# A Minibinder Meets Nuclear Receptor 2C2-Associated Protein

The target is nuclear receptor 2C2-associated protein.

Target sequence: MTQSLVCPHTVSRVSSVLNRNTRQFGKKHLFDQEEETCWNSDQGPSQWVWLEFPQRIRVSQLQIQFQGGFSCRRGLLEGSQRGASLHKILNFYPEDNNSLQTFPVPTAEVDQLKVTFEDTSDLFGRVVIYHLRVLGEKKAS

Starting binder sequence: GRHLSPEEREAILAALEEEAEELSEALREAGLRDYERSFGITWREFLEAVATASDEEFLELAEKMKEMIERFMKIAEKELAKLNQ

Predicted complex (target, then binder):
């Protein structure tokens, strides 16, 4: 059964946070399901989110809500099992708007994911994301 | 490359600043506070970048900023139209 896979035991990291102000703009806002809070990156040529799950998952869908004007034209989803090199799972191509966008993912069994945002809409490479949702099935350990 | 006099640079920046102020006001009126904050940060970064830019870099940055202002103004105008219905 398809469900949200990010949970309190998921370890997350982001490429950067605007002015290092984690309280206001930090990674926790990607997953808190609050409509008005967001992760705001700092400047850079690419931005990313790293996720480590407590168990293997079968990811099937990625949902992302950007702030329009601070999105990307090309996204890359990579994954692996611990101890293995990352491999490409999906290139995806967001629209530059505020909608919650859904990207079907070819089924992949992993316990680590990296989502990279490239060719950003903002002049200086910032991304602003209200929600990042990883959907699929948990695997029994 | 392209050479710009100081007066040409100032004229381009003055026009963009006027457009940026109009955008910020439109975003505020539309209730798009997050957009206004985000744009304000990019505007400040733009001013810092153009202060040390070559003439070619300046023109490129100015064109990109103008395109961003136009995109954001359309967003603000759509939202304002909803509020006035």
């Amino acid at each position: 059964m398809t469900q949200s896979l990010v949970c309190p035991h998921t370890v997350s990291r982001v490429s950067s946070v605007l002015n290092r102000n984690t309280r206001q703009f930090g990674k926790k806002h990607l997953f808190d399901q609050e409509e008005e809070t967001c992760w705001n990156s700092d400047q850079g040529p690419s931005q990313w989110v790293w996720l480590e799950f407590p168990q293997r998952i079968r990811v099937s869908q990625l949902q992302i809500q950007f702030q329009g004007g601070f999105s990307c034209r090309r996204g890359l989803l990579e994954g692996s099992q611990r101890g293995a090199s990352l491999h490409k799972i999906l290139n995806f191509y967001p629209e530059d708007n505020n909608s919650l966008q859904t990207f079907p993912v070819p089924t992949a069994e992993v316990d680590q994911l990296k989502v990279t945002f490239e060719d950003t809409s903002d002049l200086f490479g910032r991304v602003v994301i209200y929600h990042l949702r990883v959907l699929g099935e948990k695997k029994a350990s | 490359g392209r050479h710009l006099s100081p007066e040409e640079r100032e004229a381009i920046l003055a026009a963009l600043e006027e457009e940026a102020e109009e955008l910020s006001e439109a975003l505020r009126e539309a209730g798009l506070r997050d957009y206004e904050r985000s744009f304000g940060i990019t505007w400040r970064e733009f001013l810092e970048a153009v202060a040390t830019a070559s003439d070619e870099e300046f023109l490129e940055l100015a064109e990109k900023m103008k395109e961003m202002i136009e995109r954001f103004m359309k967003i603000a105008e759509k939202e304002l139209a909803k509020l006035n219905q």

Every structure and every verdict below is a prediction model's view of the interface, computed and not measured in a laboratory.

## Arg33 to Met, Ile41 to Lys, Glu45 to Met

What happens when the starting binder's second helix takes three substitutions together: Arg33 to Met, Ile41 to Lys and Glu45 to Met?

Result: predicted affinity falls, and the starting design stays the best design so far. In that design, Arg33 has no lasting contact with the target. Ile41 rests against the target's Leu18 and Arg126, while Glu45 forms a salt bridge with Arg126 and a hydrogen bond with Gln43. For the candidate, the model finds no dependable pose. Lys41 may be part of the trouble, since it would bring a positive charge towards the target's Arg126, but the three changes are not separated.

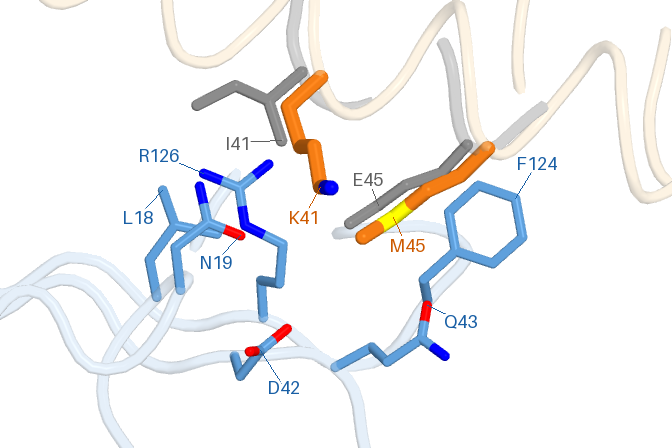
Ile41 to Lys and Glu45 to Met, with the old side chains in gray, the new ones in orange and the target's residues, including Leu18, Asp42, Phe124 and Arg126, in blue. Throughout, dashed lines are the polar contacts of just the one model drawn; the description keeps to bonds found in a majority of the models.

## Phe46 to Ser, Lys64 to Asn, Met68 to Leu

Can the helix 2 and helix 3 surfaces accept Phe46 to Ser, Lys64 to Asn and Met68 to Leu?

Result: this candidate is strongly disfavored by the calculation, so none of the three is kept. Before the change, the binder's Phe46 lies against the target's Phe124, Lys64 against Leu123, and Met68 against Phe70 and Leu123. Afterwards no trustworthy pose remains. Serine is small and polar, so it probably cannot replace an aromatic ring facing Phe124, though the set does not show how much each substitution contributes.

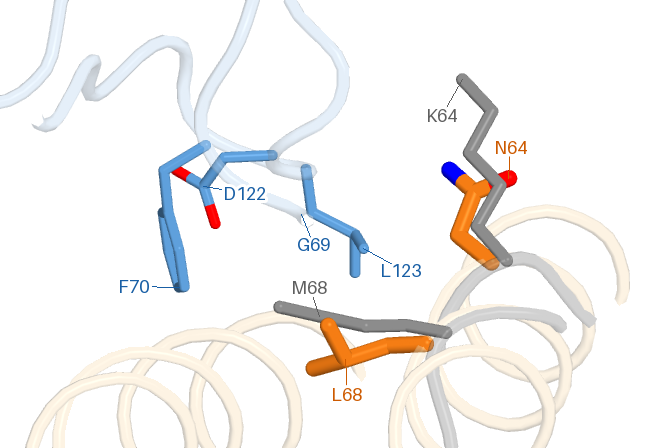
Lys64 to Asn and Met68 to Leu, laid onto the earlier design's pose, near the target's Phe70, Asp122 and Leu123.

## Asp34 to Ala, Tyr35 to Arg, Phe39 to Glu

Near the start of helix 2, what do Asp34 to Ala, Tyr35 to Arg and Phe39 to Glu do as a group?

Result: predicted affinity drops steeply, and the best design so far is unchanged. There, Asp34 hydrogen-bonds to the target's Tyr130. Tyr35 covers Gln67 and Gly68 and both touches and hydrogen-bonds to Asn98, while Phe39 only grazes Phe70. The model cannot place the candidate with any confidence. Two aromatic side chains give way to charged ones, which likely costs nonpolar contact, but the blame cannot be divided.

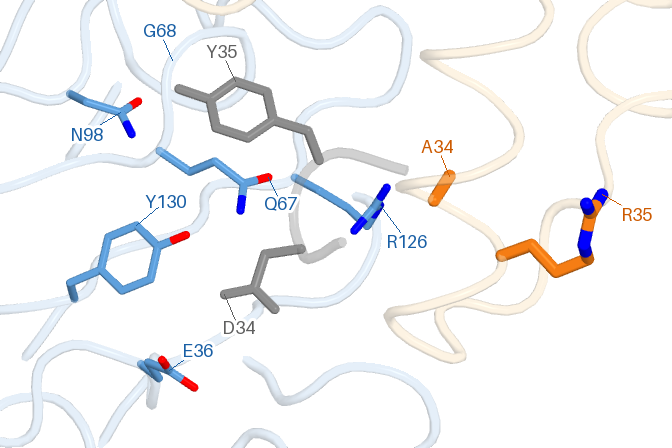
Asp34 to Ala and Tyr35 to Arg, laid onto the earlier design's pose, near the target's Gln67, Gly68, Asn98 and Tyr130.

## Thr42 to Ile, Glu45 to Tyr, Phe72 to Thr

Suppose Thr42 becomes Ile and Glu45 becomes Tyr on helix 2, while Phe72 becomes Thr on helix 3. Does the interface hold?

Result: the combination is expected to hurt badly, and it is set aside. In the best design so far, Thr42 hydrogen-bonds to the target's Asp122 and Arg126 and touches Phe124. Glu45 pairs with Arg126, and Phe72 sits against Gly69 and Phe70. The candidate yields no reliable pose. One plausible cost is at position 42, because isoleucine's side chain cannot form hydrogen bonds, yet the other two changes may matter as well.

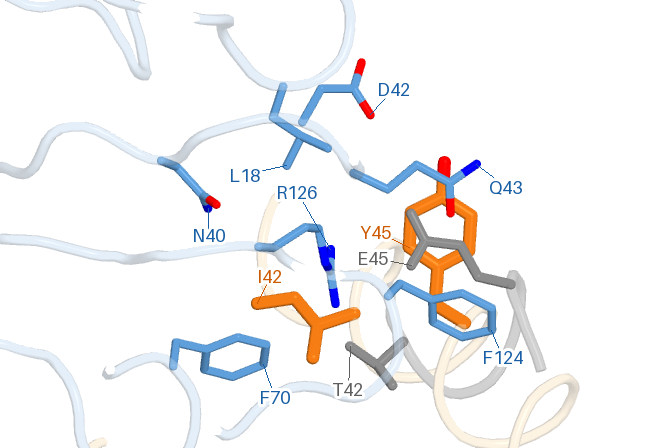
Thr42 to Ile and Glu45 to Tyr, near the target's Asp42, Gln43, Phe124 and Arg126.

## Ser38 to Asn

Now a single substitution: what if Ser38, in the middle of helix 2, becomes Asn?

Result: predicted affinity rises by a large margin, and Asn38 is carried forward in a new best design so far. Ser38 already hydrogen-bonds to the target's Gln67 and touches Phe70. Asn38 keeps both contacts and adds hydrogen bonds to Asn40 and Arg126. Asparagine's larger, polar amide probably suits this polar pocket better than a short hydroxyl. Elsewhere, the binder's Arg71 gains a salt bridge with the target's Asp96, while Asp34 loses its hydrogen bond to Tyr130. Since only one residue is changed, the predicted gain traces to this substitution.

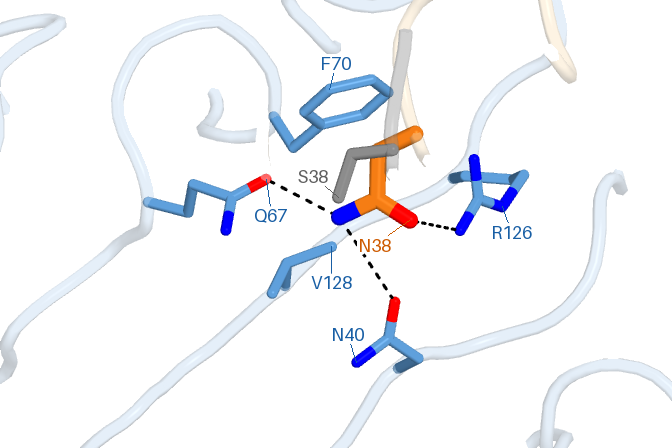
Ser38 to Asn, near the target's Asn40, Gln67, Phe70 and Arg126.

## Glu45 to Arg, Glu63 to Arg, Lys64 to Arg

Can more positive charge help? The next candidate takes Glu45 to Arg on helix 2, with Glu63 to Arg and Lys64 to Arg on helix 3.

Result: the trio is favored by the calculation, and all three substitutions join the best design so far. Glu45 had been resting against the target's Phe124. Arg45 keeps that contact, forms a salt bridge with Asp42 and hydrogen-bonds to Gln43, although it also sits near the like-charged Arg126. Arg64 still lies against Leu123, and its side chain now hydrogen-bonds to that residue's backbone. Position 63 has no lasting contact before or after. The attraction between Arg45 and the target's Asp42 is a reasonable partial explanation, but the credit stays shared.

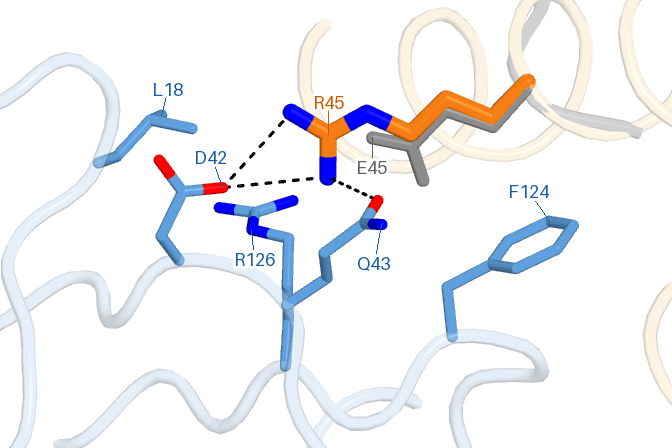
Glu45 to Arg, near the target's Asp42, Gln43, Phe124 and Arg126.

## Arg45 to Glu, Met65 to Arg, Phe72 to Ile

What if Arg45 goes back to Glu, while on helix 3 Met65 becomes Arg and Phe72 becomes Ile?

Result: predicted affinity decreases greatly, so Arg45, Met65 and Phe72 all stay. Arg45 holds the target's Asp42 and Gln43, Met65 rests against Leu123, and Phe72 covers Gly69 and Phe70. With the substitutions in place, the predicted pose is no longer dependable. Arg65 would set a charge where a greasy side chain meets Leu123, a likely penalty, though the trial does not isolate it.

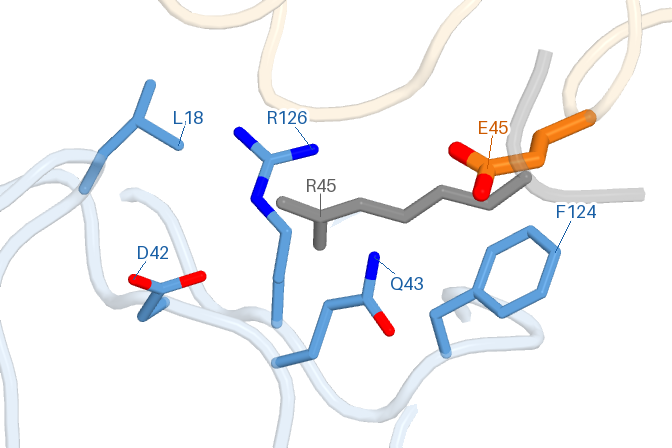
Arg45 to Glu, near the target's Asp42, Gln43, Phe124 and Arg126.

## Phe72 to Leu, Ile75 to Glu

Further along helix 3, how does the binder fare with Phe72 to Leu and Ile75 to Glu?

Result: predicted affinity increases, and both substitutions enter the best design so far. The local contacts do not explain why. Phe72 had touched the target's Gly69 and Phe70, whereas Leu72 only skims Gly68 and Gly69. Ile75 had rested on Gly68, and Glu75 merely brushes Asp96, Asn97 and Asn98. Other parts of the binder do gain contacts: Thr42 reaches Leu123, Leu61 reaches Phe124, and Arg64's side chain hydrogen-bonds to the backbone of Asp122. These may contribute, but neither substitution can claim the gain alone.

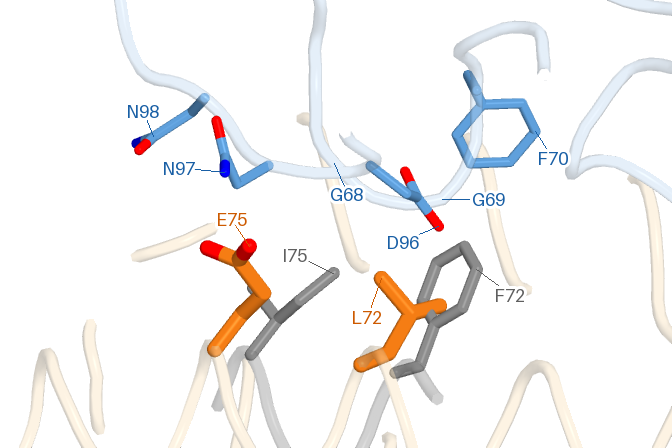
Phe72 to Leu and Ile75 to Glu, near the target's Gly68, Gly69, Phe70 and Asp96.

## Phe46 to Leu, Ala49 to Glu, Arg71 to Met

Would Phe46 to Leu and Ala49 to Glu on helix 2, plus Arg71 to Met on helix 3, be tolerated?

Result: the set is expected to hurt severely, and the best design so far remains as it was. Phe46 had lain firmly against the target's Phe124, but Leu46 makes only slight contact there. Glu49 still touches Phe124, as Ala49 did. Met71 rests on Gly68 and gives up Arg71's salt bridge with Asp96. Losing that charge pairing is a likely cost, although the weaker contact at position 46 could matter too.

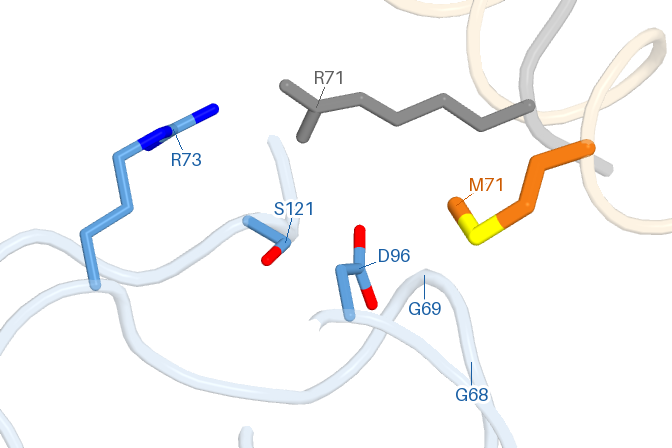
Arg71 to Met, near the target's Gly68, Arg73 and Asp96.

## Arg64 to Tyr, Glu75 to His

On helix 3, can an aromatic ring stand in for Arg64? This candidate pairs Arg64 to Tyr with Glu75 to His.

Result: the pair is heavily disfavored by the calculation, and neither change is kept. Arg64 lies against the target's Leu123, and its side chain hydrogen-bonds to the backbone of Thr120 and Asp122. Tyr64 instead meets Leu18 and Arg126, and the whole binder settles differently, with Arg37 losing its contact with Phe25. His75 gives up the faint touches made by Glu75. A neutral ring is probably a poor substitute for a long, charged side chain at position 64, though the two changes arrive together.

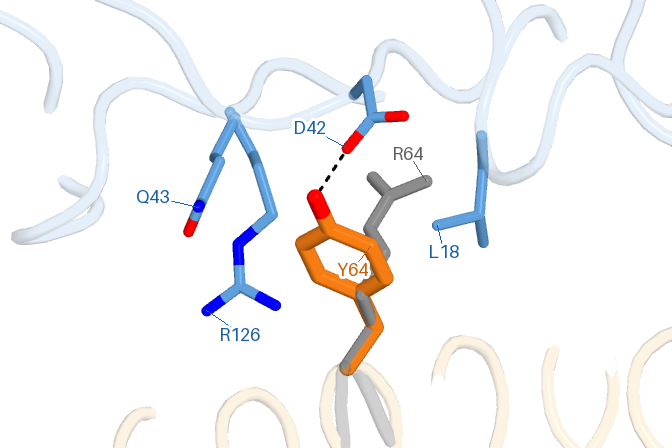
Arg64 to Tyr, with the old binder laid onto the new pose, near the target's Leu18, Asp42, Gln43 and Arg126.

## Arg37 to Met, Thr42 to Tyr, Glu67 to Asp

What follows from Arg37 to Met and Thr42 to Tyr on helix 2, with Glu67 to Asp on helix 3?

Result: predicted affinity falls, so the best design so far keeps its place. Met37 still covers the target's Phe25, as Arg37 does. Tyr42 touches Asp122, Leu123 and Phe124 but lacks Thr42's hydrogen bond to Asp122. Glu67's salt bridge with the target's Arg73 disappears in Asp67, perhaps because aspartate is shorter. The losses at 42 and 67 cannot be weighed separately.

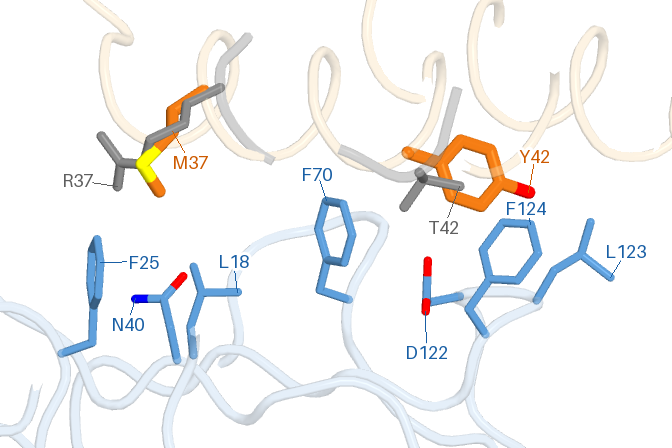
Arg37 to Met and Thr42 to Tyr, near the target's Phe25, Asp122, Leu123 and Phe124.

## Ala49 to Glu

Position 49 on helix 2 returns, this time by itself: what does Ala49 to Glu do?

Result: predicted affinity is essentially unchanged, and Ala49 stays in the best design so far. Both side chains rest against the target's Phe124. Glutamate's carbon chain can probably keep that contact despite the added charge. This also makes Glu49 an unlikely sole cause of the steep fall seen when it accompanied Leu46 and Met71.

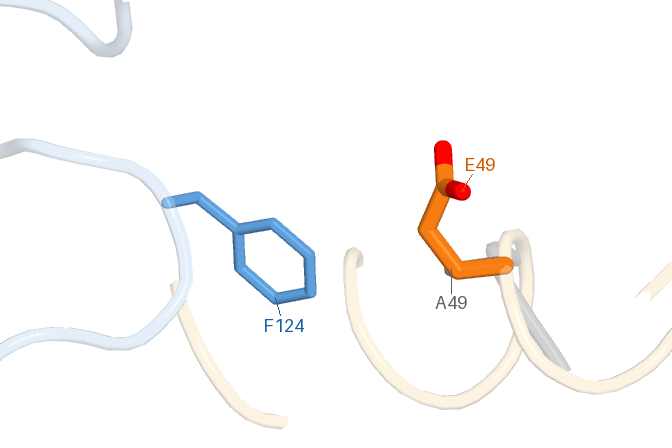
Ala49 to Glu, near the target's Phe124.

## Glu75 to Leu

Near the end of helix 3, does it matter if Glu75 becomes Leu?

Result: the calculation favors neither version, and Glu75 is retained. Glu75 grazes the target's Asp96, Asn97 and Asn98; Leu75 grazes Gly68 and Asn98. Such light contact likely leaves the choice of side chain with little influence. Arg71's side chain gains a hydrogen bond to the backbone of Ser121, while Arg64's loses one to the backbone of Asp122.

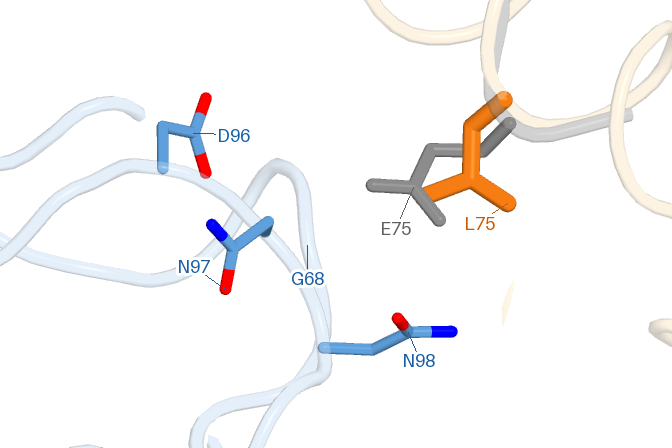
Glu75 to Leu, near the target's Gly68, Asp96, Asn97 and Asn98.

## Arg45 to Val

How much depends on the charge at position 45 of helix 2? Arg45 to Val puts it to the test.

Result: no meaningful change in predicted affinity, so Arg45 remains. Valine loses the salt bridge with the target's Asp42 and the hydrogen bond to Gln43 but still rests against Phe124. That shared nonpolar contact may be enough to offset the loss. The salt bridge therefore looks useful but not essential.

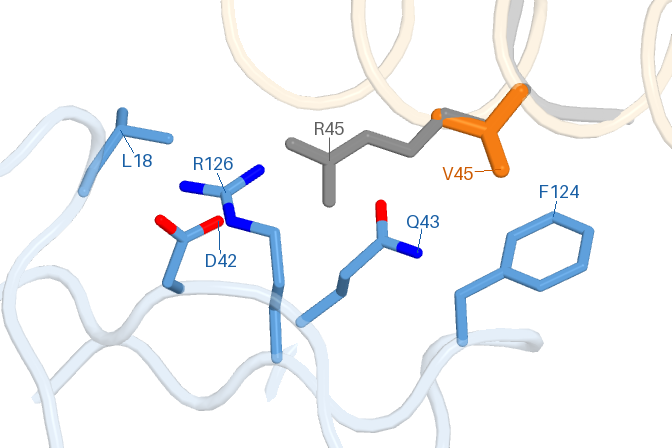
Arg45 to Val, near the target's Asp42, Gln43 and Phe124.

## Arg64 to Lys

If Arg64 on helix 3 becomes Lys, is one positive charge as good as another?

Result: predicted affinity holds about level, and Arg64 stays. Lys64 still lies against the target's Leu123 but lacks the side-chain hydrogen bonds to the backbone of Thr120 and Asp122. Lysine's similar length and charge probably preserve what counts most here.

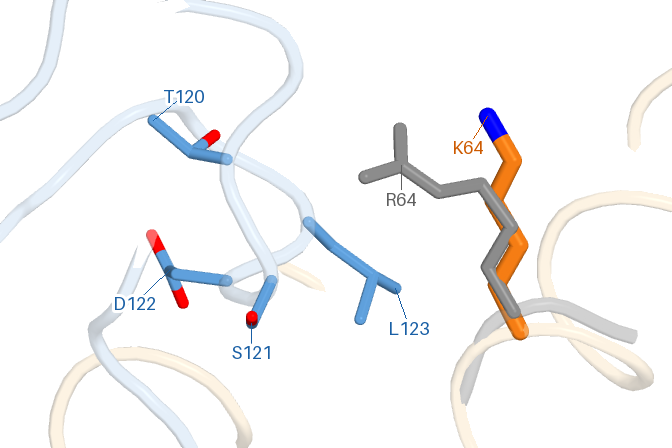
Arg64 to Lys, near the target's Thr120, Asp122 and Leu123.

## Thr42 to Ile, Arg64 to Leu

What if two polar positions turn greasy together, Thr42 to Ile on helix 2 and Arg64 to Leu on helix 3?

Result: predicted affinity falls sharply, and both substitutions are dropped. Thr42 hydrogen-bonds to the target's Asp122 and touches Leu123 and Phe124; Arg64 lies along Leu123. The candidate gives no pose the model trusts. Neither new side chain can form hydrogen bonds, which probably hurts beside Asp122, but the pair leaves their shares unresolved.

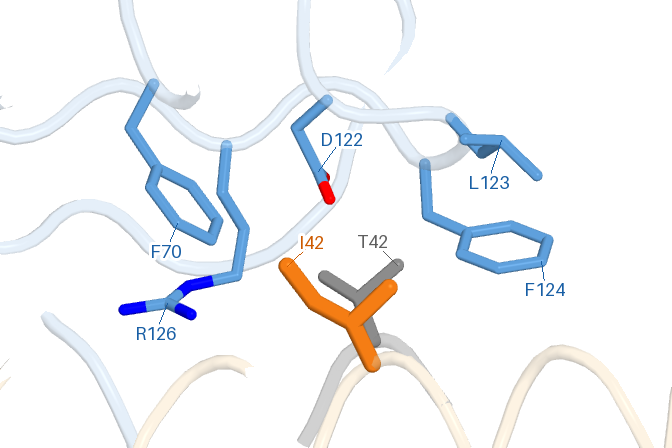
Thr42 to Ile, laid onto the earlier design's pose, near the target's Asp122, Leu123, Phe124 and Arg126.

## The Best Design Overall

The best design overall is the candidate that gained Leu72 and Glu75. It also carries Asn38, Arg45, Arg63 and Arg64, and its predicted affinity is far above that of the starting design.

Final binder sequence: GRHLSPEEREAILAALEEEAEELSEALREAGLRDYERNFGITWRRFLEAVATASDEEFLELARRMKEMIERLMKEAEKELAKLNQ

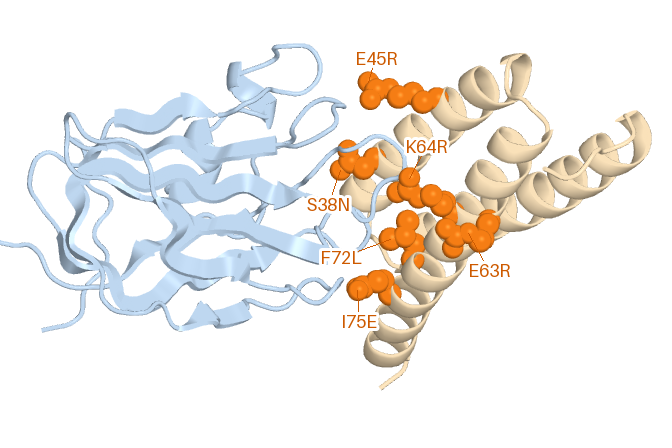
The whole final complex, with the target in pale blue, the binder in pale orange and the side chains that differ from the start as orange spheres.

## What This Target Wants from a Binder

The predictions favor a binder whose two helices present greasy side chains to the target's Leu123 and Phe124, framed by well-placed polar and charged groups. The clearest single lesson is position 38, where asparagine, with its hydrogen bonds to Asn40, Gln67 and Arg126, is strongly preferred to serine.

Position 46 appears to want an aromatic ring against Phe124, and position 42 a small side chain that can hydrogen-bond to Asp122. Position 64 seems to need a long, positive side chain, with lysine serving as well as arginine. Glu67 and Arg71 look worth keeping for their salt bridges with Arg73 and Asp96. Apart from the lysine result, the evidence at these positions comes from combined changes and stays tentative.

Other positions are more forgiving. Arginine and valine score alike at 45, alanine and glutamate at 49, and glutamate and leucine at 75.

The predictions advise against placing a charge at 41 or 65, where greasy side chains meet the target, and against replacing Tyr35 with a charged residue. These warnings also come from grouped substitutions, so each is a sensible suspicion, not a settled rule.